The starting design is a nanobody that rests all three of its binding loops on a bacterial DUF6922 domain-containing protein.

Target: MEFNKNLFWDVQVETLDLEKHARFIIERVVSRGNRQDWQLLKRVYGKERIRDEAVRIRSLDKKTVSFLSVYLGLEKAEFRCCS

Starting nanobody: QVQLQESGGGLVAAGGSLRLSCAASGNISLNNALGWYRQAPGKERELVASIFGAGYTKYADSVKGRFTISRDNAKNTVYLAMASLKPEDTAVYYCAARTRIRFFTPLTTPGEADYWGQGTQVTVSS

Modelled complex:
Amino acid sequence: MEFNKNLFWDVQVETLDLEKHARFIIERVVSRGNRQDWQLLKRVYGKERIRDEAVRIRSLDKKTVSFLSVYLGLEKAEFRCCS
Amino acid sequence: QVQLQESGGGLVAAGGSLRLSCAASGNISLNNALGWYRQAPGKERELVASIFGAGYTKYADSVKGRFTISRDNAKNTVYLAMASLKPEDTAVYYCAARTRIRFFTPLTTPGEADYWGQGTQVTVSS
């Protein structure tokens, strides 16, 4: 199982670093990924790391923030994009 | 440059349990696939269990439900909890790592590993 290649059309996937580019990868998957991409993201990072990075993403659409708020158990004000 | 050192092997009665540990000399991270392979006398080295990221795991069918792989990146350590051990689990168990970022998947074939431990003997008596 791998992420949908179309998520990373603007970079060489071989150069992605899961630690250094965690916020970038998480943002792409939660904003543009399908259900399989989301399941993989959870396996790769785990809920705690997704929470830590997601609250620091500068820009998320309203639908994505609502989804993450429910998944993570956070208020919208806790997200950098929305405060 | 990673060095891997296994511990926790030994002699155990059938139905028993063991926990293997593998300490890494370098930092391990989400980019690293880690795994355990085993080799019985006269057989080829085979995958037992592998882990990528926080919890993307793969198990050999023969150990599924009995063995659990886990990792603690803060301690640079990967573990293999082995339960309900059988005589056919007798083998040298090797820790392995893929440190190059090529795939977002667990280890499968031995050729994917960049580094190997020296191995630890597990012997299950009937």

Residues are numbered sequentially along each chain, not by an antibody scheme. The nanobody's CDR1 loop lies against target Asp17, Leu18 and Glu19, CDR2 meets the helix bearing Arg43, Val44 and Tyr45, and CDR3 reaches Phe3 and Leu18. All structures and outcomes here are computed, with nothing measured in the lab. Each trial modifies the best design so far, called the parent.

## Trial 1: Thr105

What does phenylalanine do in place of Thr105, which grazes target Met1 and Glu2? It is predicted to be damaging, so threonine stays. The variant has no reliable pose to explain why, though the ring may be too bulky here.

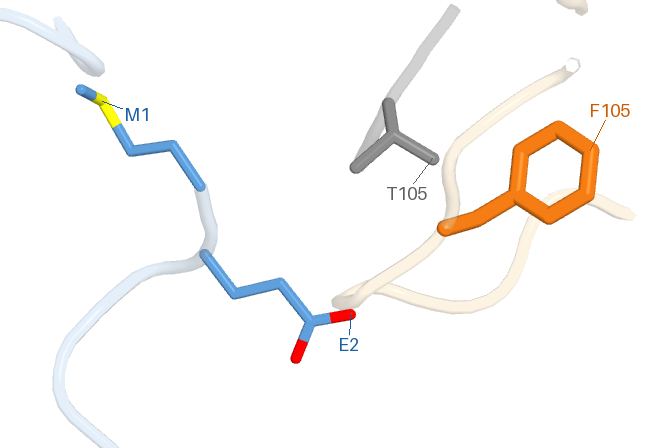
Phenylalanine (orange) in place of Thr105 (gray), laid onto the parent's pose beside target Met1 and Glu2 (blue). These views use one predicted model apiece and draw its polar contacts as dashes; the text counts only contacts that most of the models share.

## Trial 2: Leu30

Binder Leu30 nestles against target Leu18, Glu19 and Tyr45, and its backbone hydrogen-bonds to Glu19. Can asparagine serve in its place? The variant is far inferior by the score and is dropped. Its placement is uncertain, but a polar amide probably suits this largely hydrophobic patch poorly.

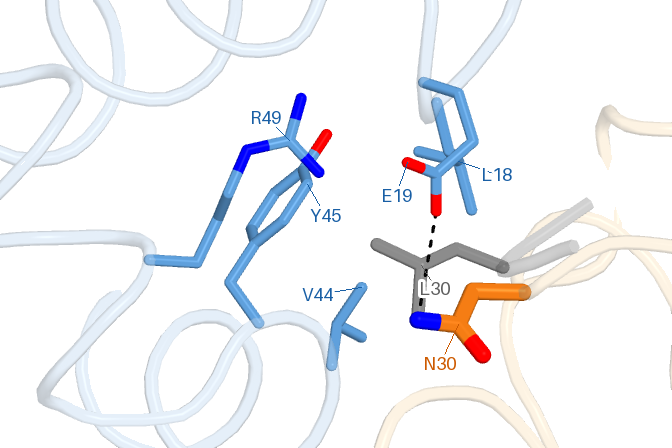
Asparagine in place of Leu30, near target Leu18, Glu19 and Tyr45.

## Trial 3: Leu30 and Gly55

What about threonine in place of that same Leu30, plus asparagine in place of Gly55, whose backbone bonds to that of target Arg43? The pair is predicted to be severely damaging, and the parent stands. No clear pose emerges. Threonine may lack leucine's reach, though either substitution could be responsible.

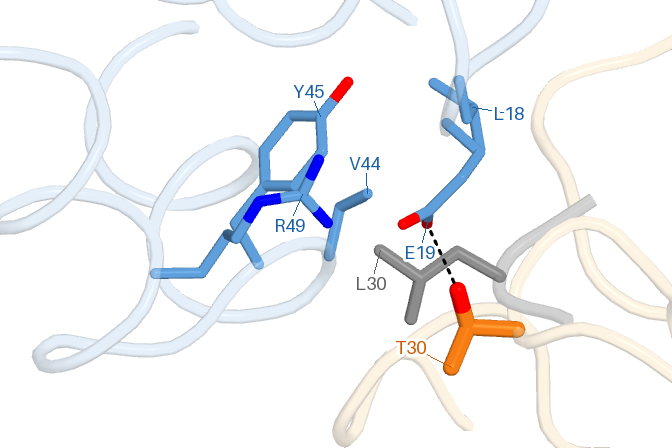
Threonine in place of Leu30, near target Leu18, Glu19 and Tyr45.

## Trial 4: Asn31

Binder Asn31 touches target Leu18 and hydrogen-bonds to its backbone and to Asp17. How does phenylalanine fare in its place? It is inferior by the score, so asparagine remains. The new contacts are uncertain, but a phenyl ring cannot supply those hydrogen bonds, which may explain the loss.

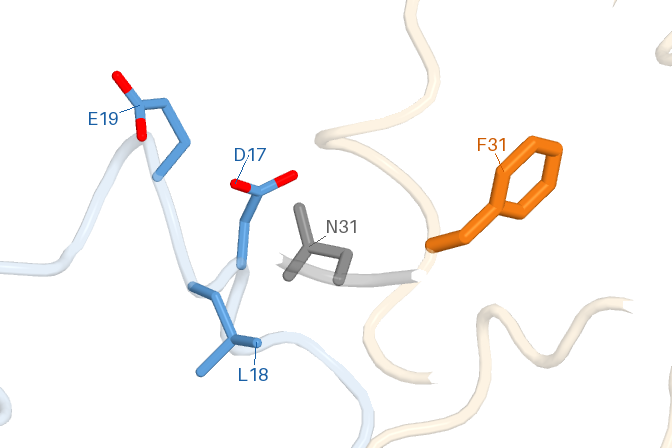
Phenylalanine in place of Asn31, beside target Asp17, Leu18 and Glu19.

## Trial 5: Ala54 and Phe103

Binder Ala54 touches target Tyr45 and bonds backbone to backbone with Arg43 and Val44, while binder Phe103 only brushes target Glu2. What follows from valine in place of Ala54 and serine in place of Phe103? Together they are predicted to be advantageous, and this becomes the parent.

Both positions keep their contacts. Elsewhere, binder Tyr56 gains packing against target Met1, and binder Phe104 against target Val13 and Leu16. The loops may settle more snugly, but neither substitution can be credited alone.

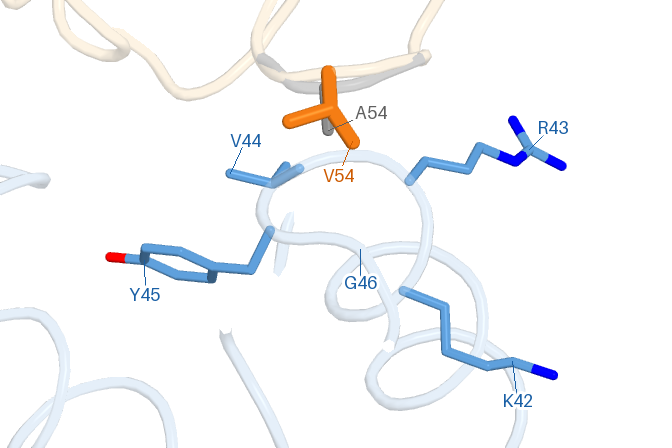
Valine in place of Ala54, beside target Arg43, Val44 and Tyr45.

## Trial 6: Leu30

Would lysine in place of Leu30 suit a site that includes the target's acidic Glu19? The prediction is that it is highly damaging, and leucine stays. No dependable pose results. Any attraction to Glu19 is plausibly outweighed by putting a charge against target Leu18 and Tyr45.

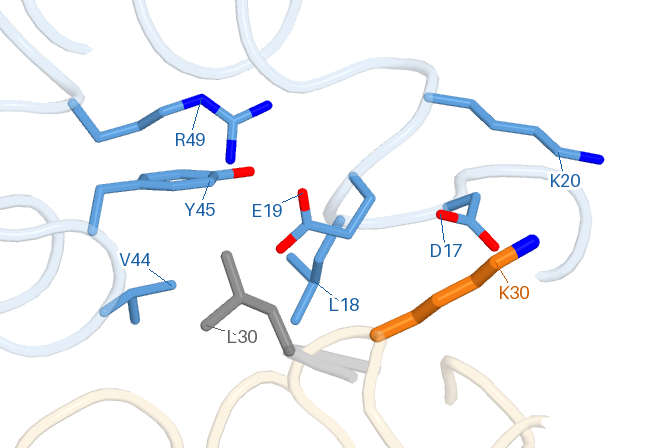
Lysine in place of Leu30, near target Leu18, Glu19 and Tyr45.

## Trial 7: Tyr56

Binder Tyr56 lies against target Met1, Leu40 and Arg43, hydrogen-bonding to the backbones of Met1 and Arg43. Can glutamine take its place? By the score it is far inferior, so tyrosine is retained. Glutamine keeps only the bond to Met1, and binder Phe104 loses target Leu16. The ring's broad packing surface seems to be what is missing.

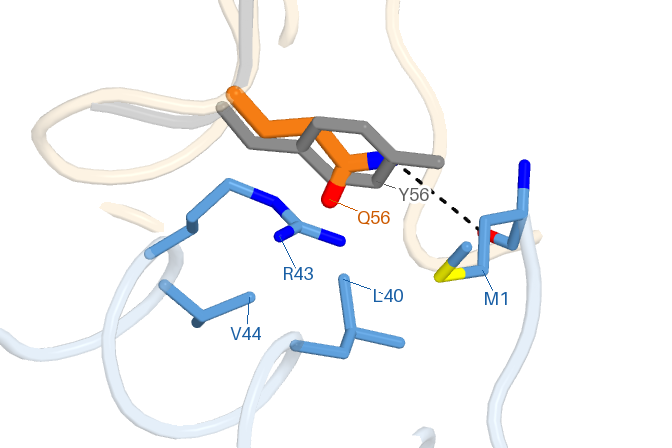
Glutamine in place of Tyr56, among target Met1, Leu40 and Arg43.

## Trial 8: Leu30

How does arginine do in place of Leu30, against target Leu18, Glu19 and Tyr45? It is predicted to be very damaging and is set aside. The nanobody cannot be placed with confidence, but a long, charged side chain is probably a poor match for this patch.

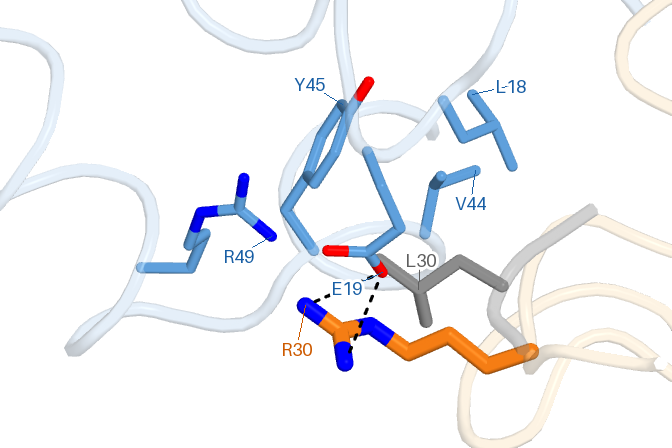
Arginine in place of Leu30, near target Leu18, Glu19, Tyr45 and Arg49.

## Trial 9: Ser29 and Phe52

Binder Ser29 touches target Glu19, and binder Phe52 covers target Leu18 and Val44. What happens with lysine in place of Ser29 and valine in place of Phe52? The result is far inferior by the score, and neither is kept. The pose is unresolved. Losing the ring may leave a hydrophobic gap, although lysine could also contribute.

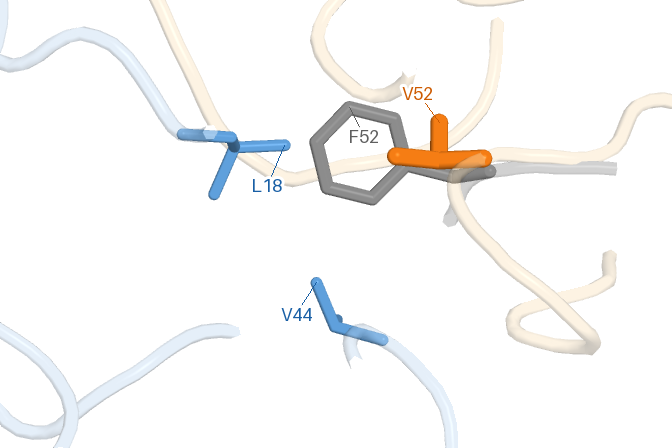
Valine in place of Phe52, beside target Leu18 and Val44.

## Trial 10: Tyr56 and Ile101

Binder Ile101 skims target Val13, Glu14, Leu16 and Asp17. What if leucine takes its place, with threonine in place of Tyr56 against target Met1, Leu40 and Arg43? This is predicted to be severely damaging, leaving the parent unchanged. There is no trustworthy pose. Trial 7 makes the missing ring the likelier cause, but leucine's own effect is unknown.

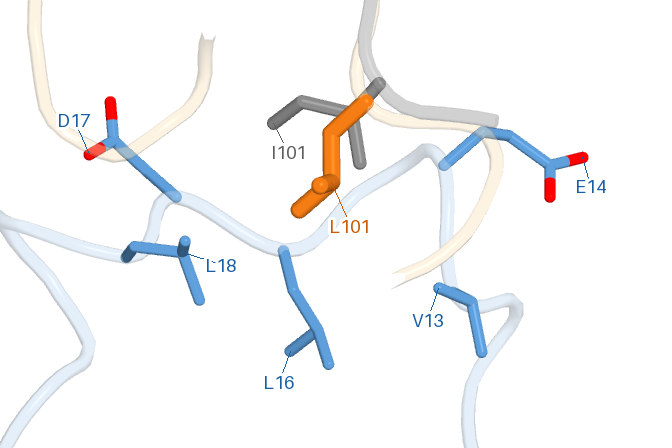
Leucine in place of Ile101, near target Val13, Glu14, Leu16 and Asp17.

## Trial 11: Val54 and Tyr56

What comes of alanine back in place of Val54, beside target Tyr45, and arginine in place of Tyr56, on target Met1, Leu40 and Arg43? The combination is far inferior by the score and is discarded. Its contacts cannot be read reliably. Arginine may be repelled by Arg43, and the reversal may undo some of the earlier gain.

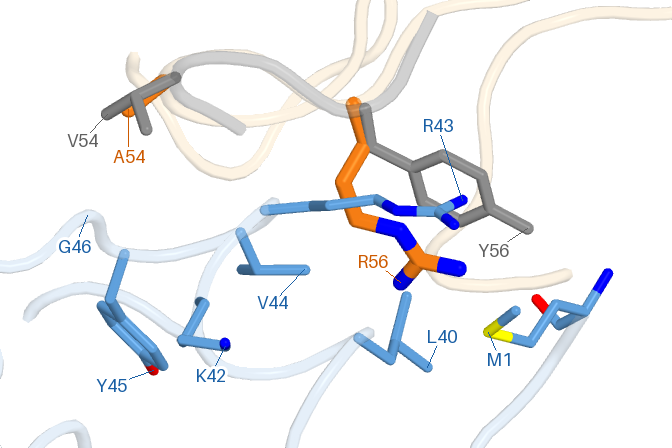
Alanine in place of Val54 and arginine in place of Tyr56, laid onto the parent's pose near target Met1, Leu40, Arg43 and Tyr45.

## Trial 12: Gly55

Binder Gly55 meets target Arg43 through a backbone hydrogen bond. What does serine do in its place? It is predicted to be advantageous and joins the parent. The bond persists, and binder Val54 now also presses against target Val44. Serine is less flexible than glycine and may steady the loop along the helix.

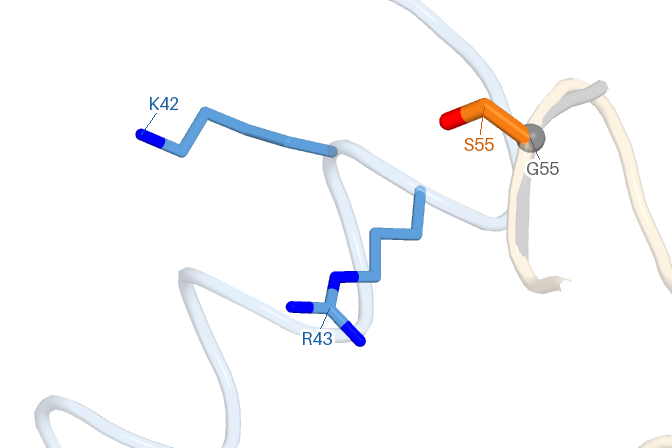
Serine in place of Gly55, beside target Lys42 and Arg43.

## Trial 13: Ser103

How does isoleucine fare in place of Ser103, which hardly reaches target Glu2? It is inferior by the score, so serine stays. Isoleucine finds no steady partner. Binder Arg102, Phe104 and Thr105 gain contact with target Glu14, Glu2 and Met1, respectively. However, binder Leu30 and Asn31 lose packing against target Leu18 and Asp17, and binder Tyr56 loses its bond to Met1. CDR3 seems to gain at the other loops' expense.

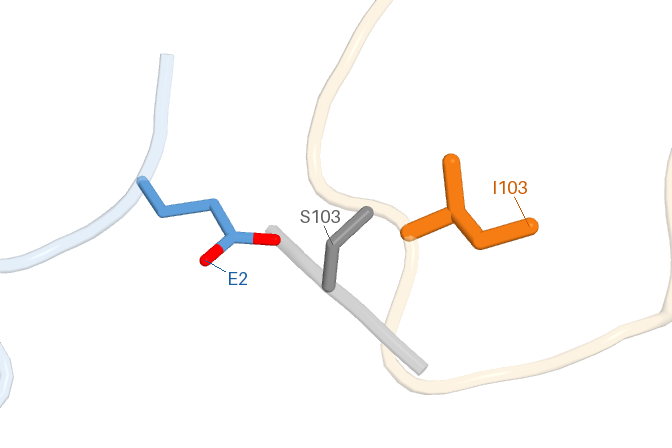
Isoleucine in place of Ser103, near target Glu2.

## Trial 14: Ser29 and Leu30

What about valine in place of Ser29 and phenylalanine in place of Leu30, neighbors that both touch target Glu19? The pair is predicted to be highly damaging and is not kept. Valine makes no lasting contact, and phenylalanine touches only Glu19. Binder Ile101 gains target Asp17, but binder Asn31 loses its packing there and its hydrogen bonds, suggesting that CDR1 is displaced.

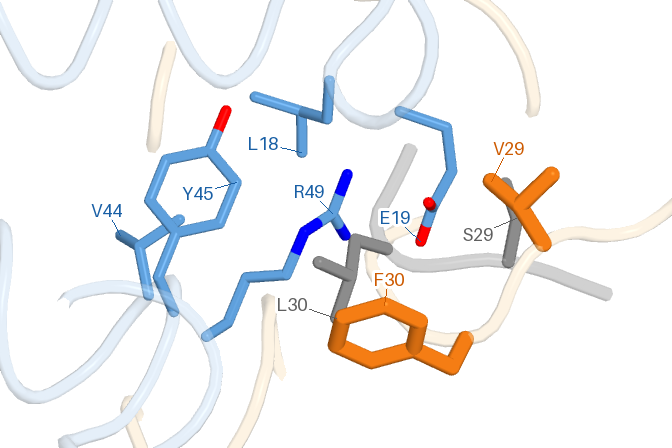
Valine in place of Ser29 and phenylalanine in place of Leu30, near target Leu18, Glu19 and Tyr45.

## Trial 15: Ser55 and Tyr56

Can asparagine serve in place of both Ser55 and Tyr56, which each contact target Arg43? The variant is inferior by the score, and the parent stands. Both asparagines touch and hydrogen-bond to Arg43, but position 56 loses target Met1 and Leu40. The polar contacts may only partly compensate for the ring.

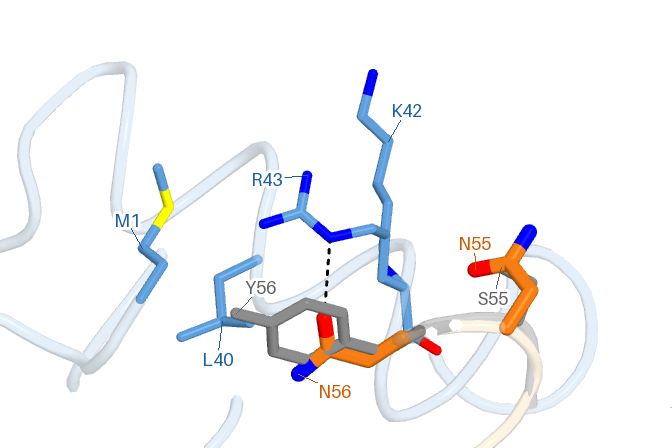
Asparagines in place of Ser55 and Tyr56, near target Met1, Leu40 and Arg43.

## Trial 16: Ser29

What does asparagine do in place of Ser29, against target Glu19? It is predicted to be tolerated, scoring about the same, and the parent keeps serine. Asparagine touches Glu19 too, so either small polar residue appears adequate.

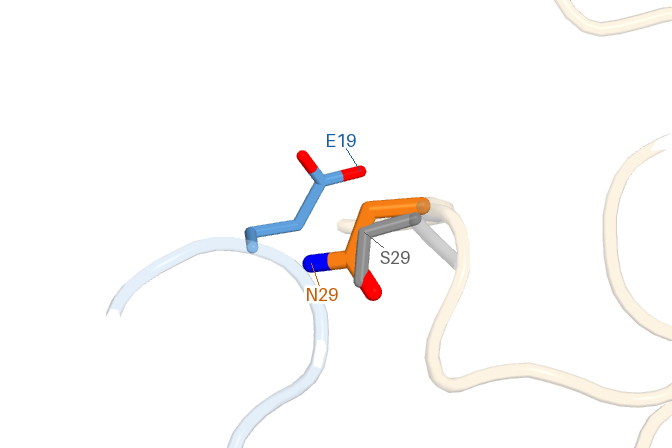
Asparagine in place of Ser29, beside target Glu19.

## Trial 17: Asn31 and Phe104

Binder Asn31 bonds to target Asp17 and Leu18, while binder Phe104 sits among target Phe3, Val13, Leu16 and Leu18. What happens with lysine in place of Asn31 and asparagine in place of Phe104? The design is far inferior by the score and is dropped. No convincing pose remains. Disrupted hydrogen bonds, lost hydrophobic packing or both could account for it.

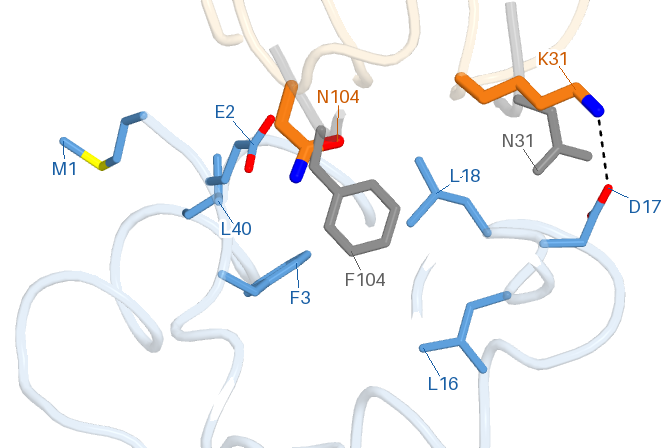
Lysine in place of Asn31 and asparagine in place of Phe104, near target Phe3, Leu16, Asp17 and Leu18.

## Trial 18: Thr99 and Ile101

Binder Thr99 has no steady target contact, and binder Ile101 only skims the stretch from target Val13 to Asp17. What follows from proline in place of Thr99 and arginine in place of Ile101? The pair is predicted to be advantageous and is carried forward.

Proline makes no steady contact either, and the new arginine just grazes Val13 and Glu14. Between them, however, binder Arg100 now hydrogen-bonds to the backbones of target Val13 and Leu16 and leans on Leu18. One or both substitutions may reshape the loop to present this neighbor.

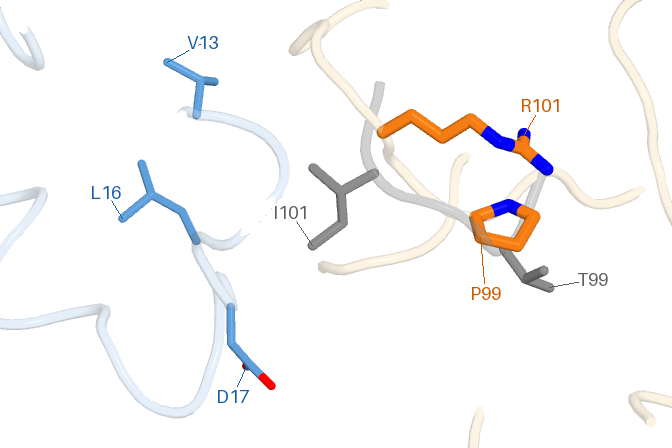
Proline in place of Thr99 and arginine in place of Ile101, near target Val13, Leu16 and Asp17.

## Trial 19: Leu30

How does phenylalanine alone fare in place of Leu30, against target Leu18, Glu19 and Tyr45? It is predicted to be severely damaging, so leucine remains. The ring touches Glu19 and Tyr45, but the Leu18 contact and the backbone bond to Glu19 disappear. Binder Arg100 loses target Val13 and Leu18, and binder Arg102 loses a salt bridge to target Glu14. The larger side chain may shift the whole nanobody, suggesting that shape matters as well as hydrophobicity.

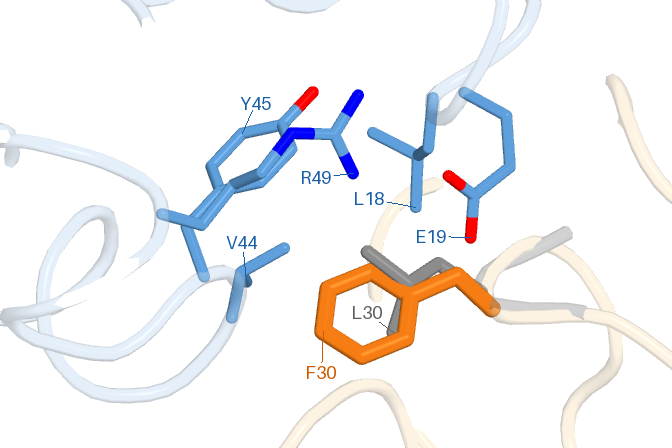
Phenylalanine in place of Leu30, near target Leu18, Glu19 and Tyr45.

## What this target wants

The best design comes from trial 18: QVQLQESGGGLVAAGGSLRLSCAASGNISLNNALGWYRQAPGKERELVASIFGVSYTKYADSVKGRFTISRDNAKNTVYLAMASLKPEDTAVYYCAARPRRRSFTPLTTPGEADYWGQGTQVTVSS

It carries Val54, Ser55, Pro99, Arg101 and Ser103, has a confidently predicted interface, and is far superior to the start by the score.

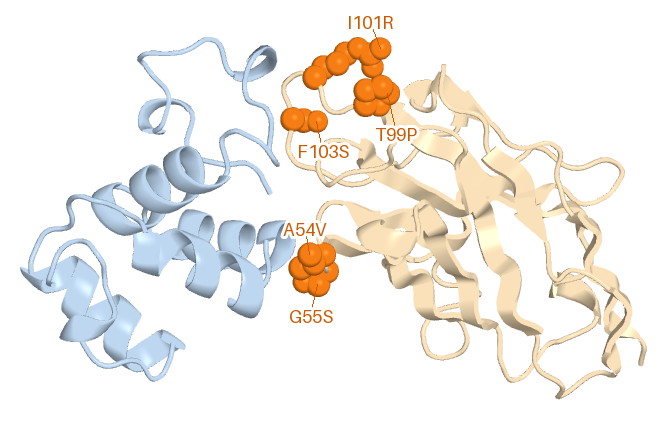
The final complex, with the target pale blue, the binder pale orange and side chains that differ from the start as orange spheres.

The predictions favor a binder that surrounds target Leu18 with well-fitted hydrophobic side chains: leucine at 30 and phenylalanines at 52 and 104, although those rings were only replaced in paired substitutions. Polar residues complete the patch, with Asn31 and Arg100 bonding to the target's backbone and Arg102 pairing with target Glu14.

Along the target helix, they favor Val54 and Ser55, which bond backbone to backbone, and Tyr56, whose ring spans target Met1, Leu40 and Arg43. In CDR3 they favor Ser103 and the Pro99 and Arg101 pair, which seem to act by positioning their neighbors. Position 29 accepts serine or asparagine.

The predictions argue against polar, charged or aromatic replacements for Leu30, against giving up the hydrogen bonds of Asn31 or the ring of Tyr56, and against added hydrophobic bulk at 103 or 105. Every predicted gain leaves the main contact side chains intact and adjusts the residues around them.